The target, a gene transfer agent family protein from Sphingomonadaceae (possibly a single domain of it): MHTNPHQSRSAVLENVFVHDGYFRLALRIGELITLQEKTGVGPYVLANRIVHGEWRVTDITETVRLALIGGGMGEQQAYDLVTRAITPGNLMTYAGLAGEALFAAIMGVDDEQPEAIDGEGDEDPFPQTPVD

The starting design, a 69-residue minibinder: MVEKMFELAKNGEFDKLQEYILDNPELLQFPSTQLYDPESDIAIFISVRLKRVFVVDPKGKIHVLKLER

Computed backbone of the complex, before any changes:
């Protein structure tokens, strides 16, 4: 039983509340390519645009919709859910979720606590960006 | 509180920013918190879900901080 290194949900958000239920969100390579087509920019630029408050409504709706699909939801079902869930008045909430989905896809959710199940390595396996 | 965070981010004092956020747990009450300062063009994105703080500087570089001491 070899565990795939990606089994730690490095790009998957589990149990995400969307509107009236809990769902899995993930942007696989296919969804990322589609998102590039829909938004006109690559995922790193899109994440940047989102956290700078420069997002377009479609940046939010397409990121969440495609992440639901990548997490296993059917395309029509994902469209219907996003249409009901993301409305005027709650865009900032879903901007945050879209940002999280993008950061997870770009950098992984191989987070600080992840393999701290005894003898796990450091939470930062890569050289740290200087903080000072 | 928010003004201090951007002061620290602008000065590159990310260790102090991390400590400041952890010392102010009201910043962690929501799944994510998105802050932007138009004067410095710096964005700070706090994700409880990802246990990370992302600081995006004016050139678009993303600095990643962890949400733990």
């Amino acid at each position: 039983m070899h565990t795939n290194p990606h089994q730690s949900r490095s790009a998957v958000l589990e149990n995400v509340f969307v509107h009236d239920g809990y769902f899995r969100l993930a942007l696989r390579i296919g969804e990322l390519i589609t998102l590039q087509e829909k938004t006109g920019v690559g995922p790193y630029v899109l994440a940047n645009r989102i956290v700078h408050g420069e997002w377009r409504v479609t940046d939010i709706t397409e990121t969440v919709r495609l992440a639901l699909i990548g997490g296993g939801m059917g395309e029509q079902q994902a469209y219907d859910l996003v249409t009901r869930a993301i409305t005027p008045g709650n865009l900032m909430t879903y901007a945050g979720l879209a940002g999280e989905a993008l950061f997870a896809a770009i950098m992984g959710v191989d987070d600080e606590q992840p393999e701290a199940i005894d003898g796990e390595g450091d939470e930062d396996p890569f050289p740290q960006t200087p903080v000072d | 509180m928010v003004e201090k965070m951007f002061e620290l981010a602008k000065n590159g004092e990310f260790d102090k920013l991390q400590e400041y956020i952890l010392d102010n747990p009201e910043l962690l009450q929501f799944p994510s918190t998105q802050l932007y300062d138009p004067e410095s063009d710096i964005a700070i994105f706090i994700s409880v879900r990802l246990k990370r703080v992302f600081v995006v500087d004016p050139k678009g570089k993303i600095h990643v901080l962890k949400l733990e001491r």

The site lay mainly on target helices, at Y44, N48, I50 to H52, and a stretch from M92 to M107, with L13 and V16 alongside. The binder met it chiefly with four strands and a loop. All structures and binding outcomes here were computed, and none came from experiment. Each design was made from the best one so far, the incumbent, and compared with it. Replacements always refer to the binder.

## Design 1: F14V, Q34Y, R49Y

Binder F14 had no stable target contact. Q34 lay against target M92, A95 and G96 and hydrogen-bonded to the M92 backbone, while R49 touched target L13 and V16 and formed a salt bridge with E100. Predicted affinity decreased sharply, and no reliable binding mode emerged. Losing the salt bridge may have contributed, but the replacements could not be separated.

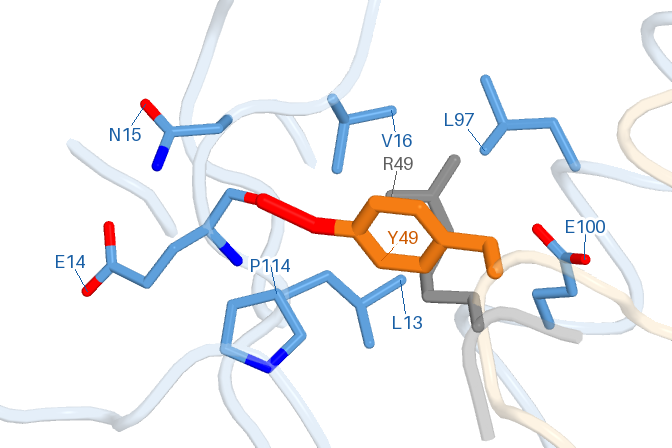
R49Y near target L13, V16 and E100, with the old side chain gray, the new one orange and target residues blue. Each close-up shows one of several predicted models, with close polar atoms joined by dashes; some don't hold up in repeat predictions, and the text doesn't count them.

## Design 2: R52I

Binder R52, on the third strand, only grazed target D110. The replacement was expected to hurt. The binder shifted, and I52 found no lasting partner. A weak attraction to the acidic D110 may have been lost.

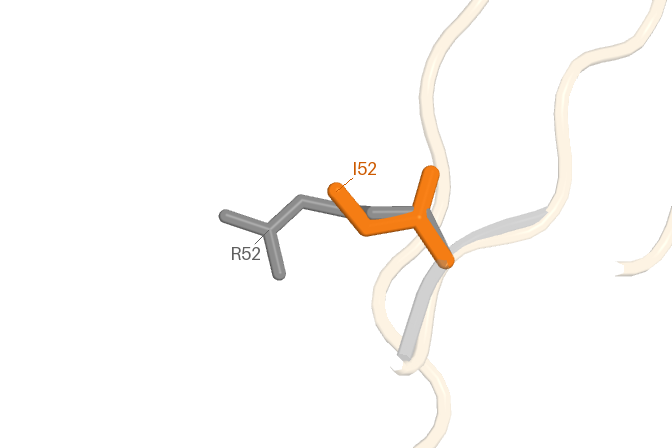
R52I, with no target residue close enough to be drawn.

## Design 3: L35E, F45R

Binder L35 made no consistent target contact, whereas F45 rested on target V51, G96, G99, E100 and F103. Predicted affinity fell, and the complex could not be placed with confidence. A charge probably suited this largely nonpolar patch poorly, although L35E might also have disturbed the binder's sheet.

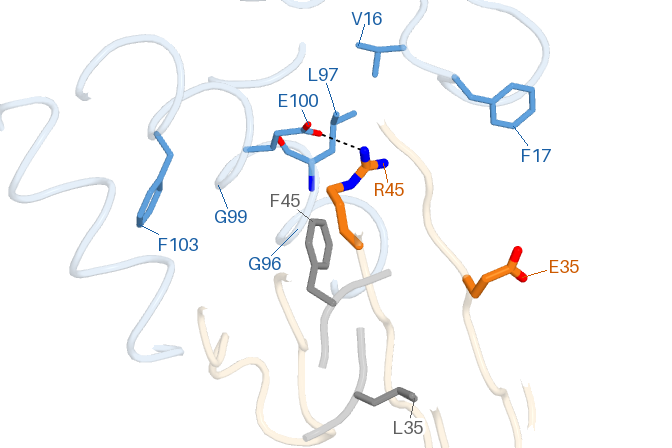
F45R and L35E, with target residues including G96, G99, E100 and F103.

## Design 4: Y36H, R49I

Binder Y36 leaned on target H52, and R49 paired with target E100. Together the replacements lowered predicted affinity. In a shifted pose, H36 scarcely reached H52, and I49 touched E100 without the salt bridge or the L13 and V16 contacts. Either loss could have been responsible.

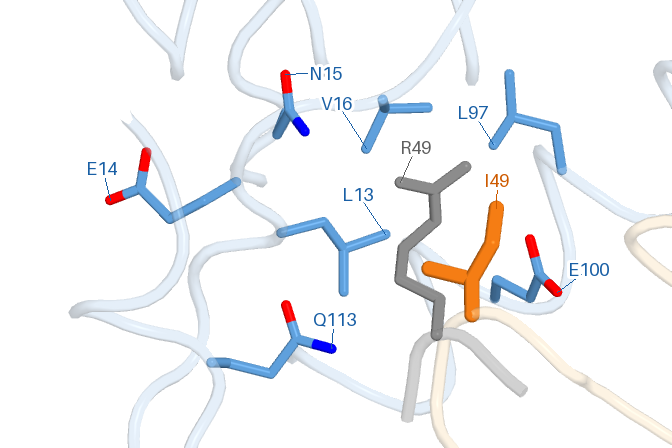
R49I near target L13, V16 and E100.

## Design 5: Q34I, I62T

Binder Q34 had its hydrogen bond to the target M92 backbone. I62, on the fourth strand, touched target Y44, F103 and M107 and bonded to Y44 through its backbone. Predicted affinity increased, and this design became the incumbent.

With the binder repositioned, I34 sat against target V51, A95 and G96. T62 kept the backbone bond and the M107 contact and added a hydrogen bond to Y44, to which the backbone of binder G60 now also bonded. Isoleucine plausibly matched the nonpolar patch and threonine the polar neighborhood of Y44, but neither was tested alone.

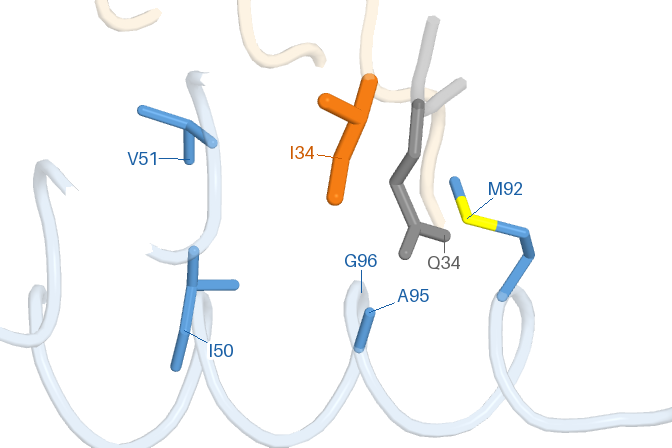
Q34I near target V51, M92, A95 and G96.

## Design 6: F14R, A43W, R49W

In the incumbent, binder F14 touched target E123, A43 sat against target V51 and H52, and R49 held its salt bridge. The combination was expected to hurt severely, and it gave no dependable model of the complex. Crowding at position 43, the lost charge pair and disruption of the helix carrying F14 were all possible causes.

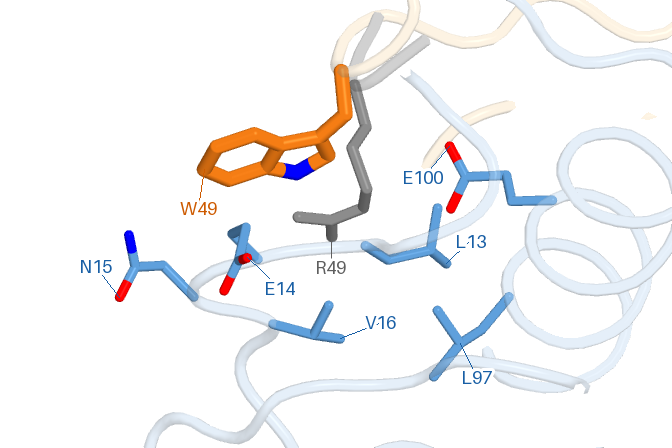
R49W near target L13, V16 and E100.

## Design 7: S32P, L50W

Binder S32 contacted target G96 and E100, and the loop residue L50 contacted target E100 and V109. A large decrease in predicted affinity followed. The pose moved, yet P32 kept the same partners and W50 added target L13 and A104. The contacts did not explain the loss, though proline may have strained the strand or tryptophan displaced the loop.

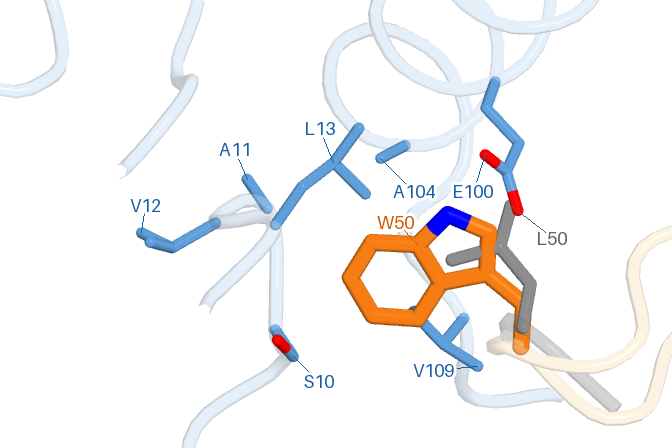
L50W near target L13, E100, A104 and V109.

## Design 8: V56I

Binder V56 rested against target V51 and H52. Predicted affinity was essentially unchanged, and the incumbent stayed. I56 also reached target N48, but the binder shifted and its G60 lost the bond to target Y44, so gain and loss may have cancelled.

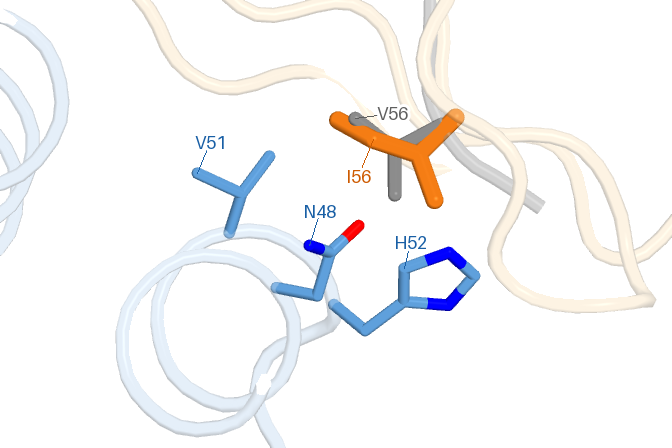
V56I near target N48, V51 and H52.

## Design 9: R49L

Binder R49 lay along target L13 and V16 with its charge at E100. Predicted affinity dropped steeply. In the altered pose, L49 still touched L13 and E100 but had neither the V16 contact nor the salt bridge. This isolated replacement suggested that a nonpolar side chain could not stand in for arginine's reach and charge.

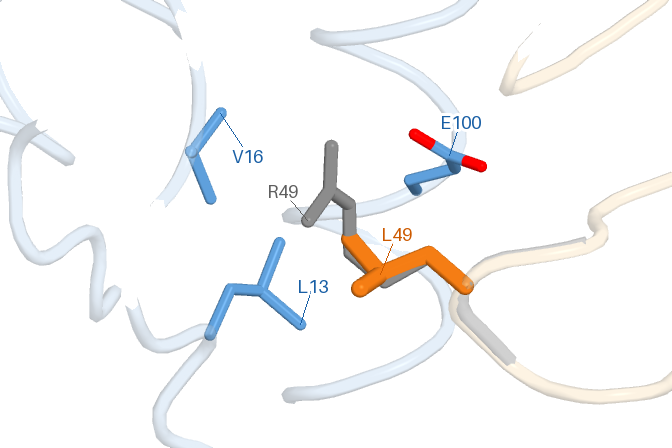
R49L near target L13, V16 and E100.

## Design 10: I34W, I42M

Binder I34 covered target V51, A95 and G96, and I42 touched target F126. The pair was expected to hurt. W34 instead met target G53 and M92 and hydrogen-bonded to the V51 backbone, while M42 just brushed target H52. Binder T62 gained a bond to target N48, but binder Y36, A43 and F45 lost their hold on target H52, V51 and G99, respectively. The bulky indole may have levered the sheet out of position, although I42M could have shared the blame.

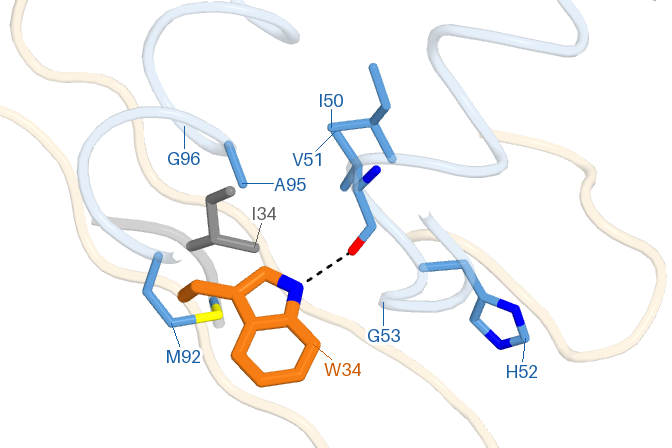
I34W near target V51, G53, M92, A95 and G96.

## Design 11: Y36E, R49Q, V56Y

Binder Y36 and V56 both contacted target H52, V56 also touched V51, and R49 paired with target E100. Predicted affinity was much lower, with no credible docking arrangement. Both ends of the interface had been altered at once, so no single cause could be assigned.

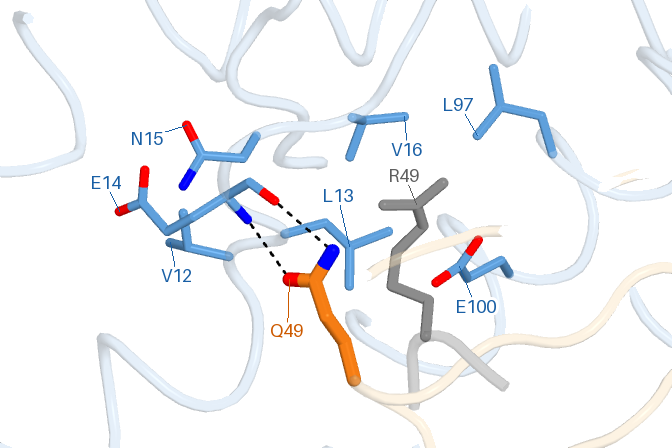
R49Q near target L13, V16 and E100.

## Design 12: V55M

Binder V55, on the third strand, had no persistent target partner. The replacement was expected neither to help nor to hurt, and it was not kept. Despite a shift in pose, M55 likewise stayed out of the interface, which probably explained the indifference.

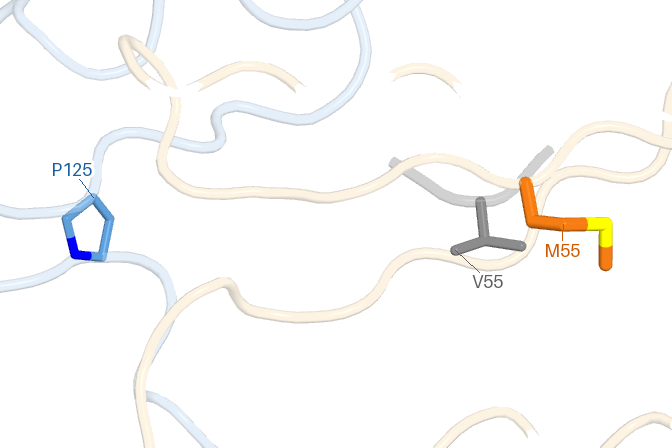
V55M with target P125.

## Design 13: F45L

Binder F45 spanned target V51, G96, G99, E100 and F103. The replacement was expected to help, and this design took over as the incumbent. After the pose adjusted, L45 contacted G99, E100 and F103. The shorter contact list did not itself explain the gain. Glycines leave a helix backbone exposed, and a smaller nonpolar side chain may have let the sheet settle against it more comfortably.

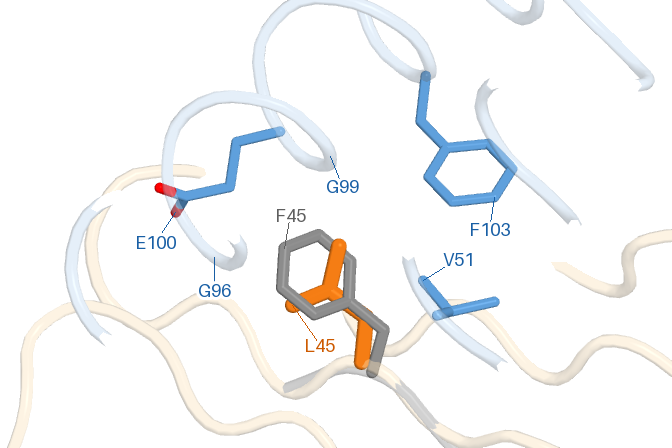
F45L near target V51, G96, G99, E100 and F103.

## Design 14: L45Y

Binder L45 sat against target G99, E100 and F103. Predicted affinity decreased greatly, and the binder's placement became uncertain. Tyrosine restored the ring and added a hydroxyl, probably too much bulk and polarity for a spot where leucine had outperformed phenylalanine.

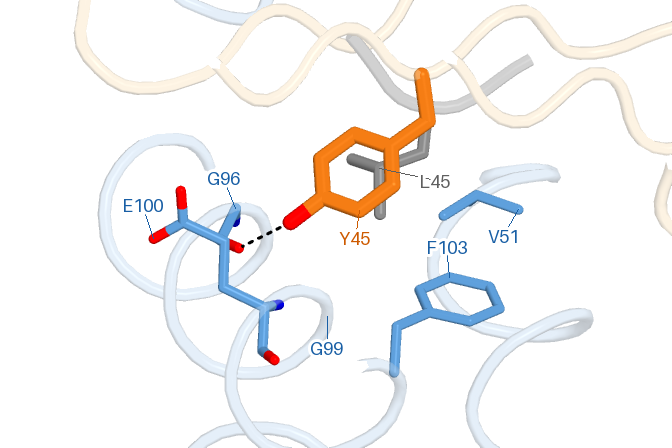
L45Y near target G96, G99, E100 and F103.

## Design 15: F54L

Binder F54 lay against target F103. This replacement was expected to hurt badly. L54 touched both F103 and M107, but the pose changed, separating binder L45 from target G99 and binder T62 from target M107. The aromatic ring may have been needed to seat the sheet on F103.

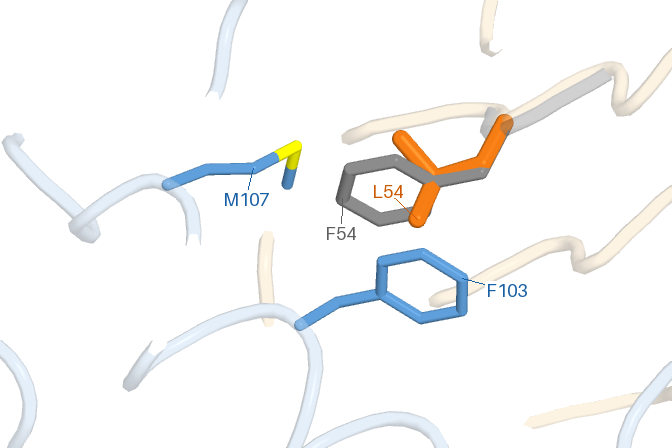
F54L near target F103 and M107.

## Design 16: R49Q

Binder R49 still contacted target L13 and V16 and formed the salt bridge with E100. Predicted affinity declined. In a shifted complex, Q49 hydrogen-bonded to E100 but no longer reached L13 or V16. A neutral hydrogen bond apparently replaced only part of what the longer, charged side chain supplied.

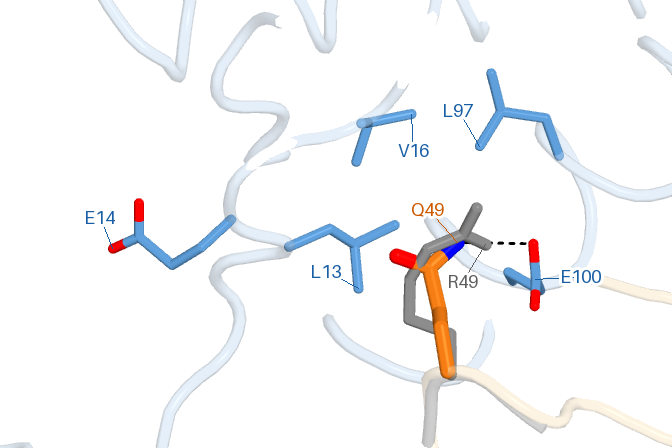
R49Q near target L13, V16 and E100.

## Design 17: M1P, F30L, K66R

Binder M1 had no regular target contact, while F30 and K66 only skimmed target P127 and D110, respectively. Predicted affinity rose, making this design the incumbent. The pose shifted, but none of the new residues engaged the target consistently. The contacts left the gain unexplained, and no single replacement could be credited.

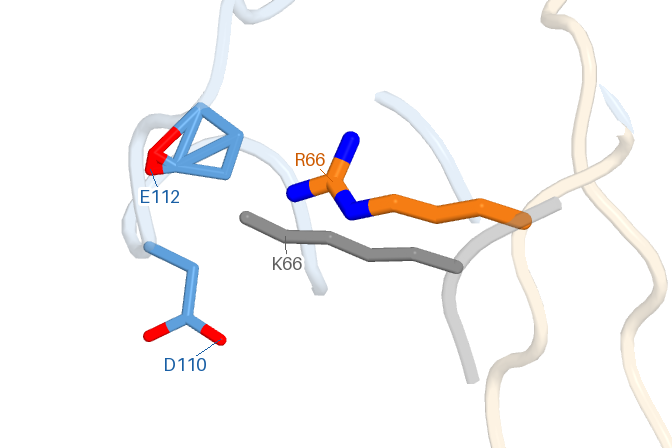
K66R with target D110 and E112.

## The final design and the target's preferences

The best design overall was design 17: PVEKMFELAKNGEFDKLQEYILDNPELLQLPSTILYDPESDIAILISVRLKRVFVVDPKGKTHVLRLER

It carried M1P, F30L, Q34I, F45L, I62T and K66R. Its predicted affinity was far above that of the start, and its interface was modelled with confidence.

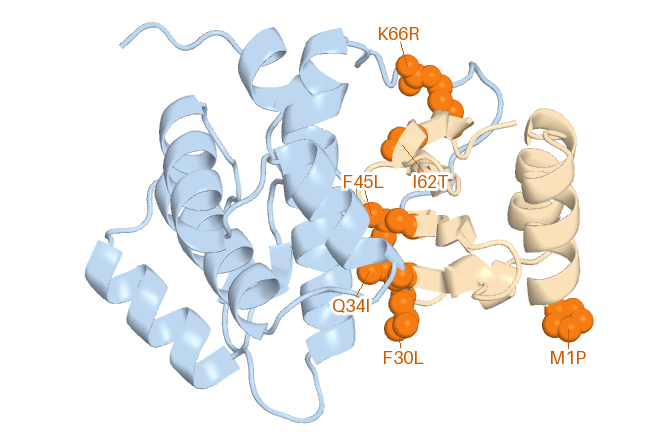
The final complex, with the target pale blue, the binder pale orange and side chains that differ from the start as orange spheres.

The predictions favored a sheet of mostly compact, nonpolar side chains laid across the target helices. The clearest preferences came from single replacements. Binder position 45, facing target V51, G99, E100 and F103, favored leucine over phenylalanine and especially over tyrosine. Position 54 favored phenylalanine over leucine against target F103. Position 49 favored arginine, which paired with target E100 while lying along L13 and V16.

Isoleucine at 34, against target V51, A95 and G96, and threonine at 62, bonding to target Y44, were favored as a pair. Binder Y36, A43 and V56 covered the target V51 and H52 patch, with isoleucine tolerated at 56. Hydrogen bonds from the binder D41 backbone to target H52, from the G60 backbone to target Y44 and from S47 to target E100 persisted in the final model.

The predictions argued against removing the charge at 49, shrinking F54 or putting tyrosine at 45. Less certainly, because other replacements accompanied them, they also disfavored a charge at 45 and large aromatics at 34, 43, 50 and 56. Even the peripheral R52 was better kept than changed to isoleucine, and extra contacts were no guarantee of higher predicted affinity.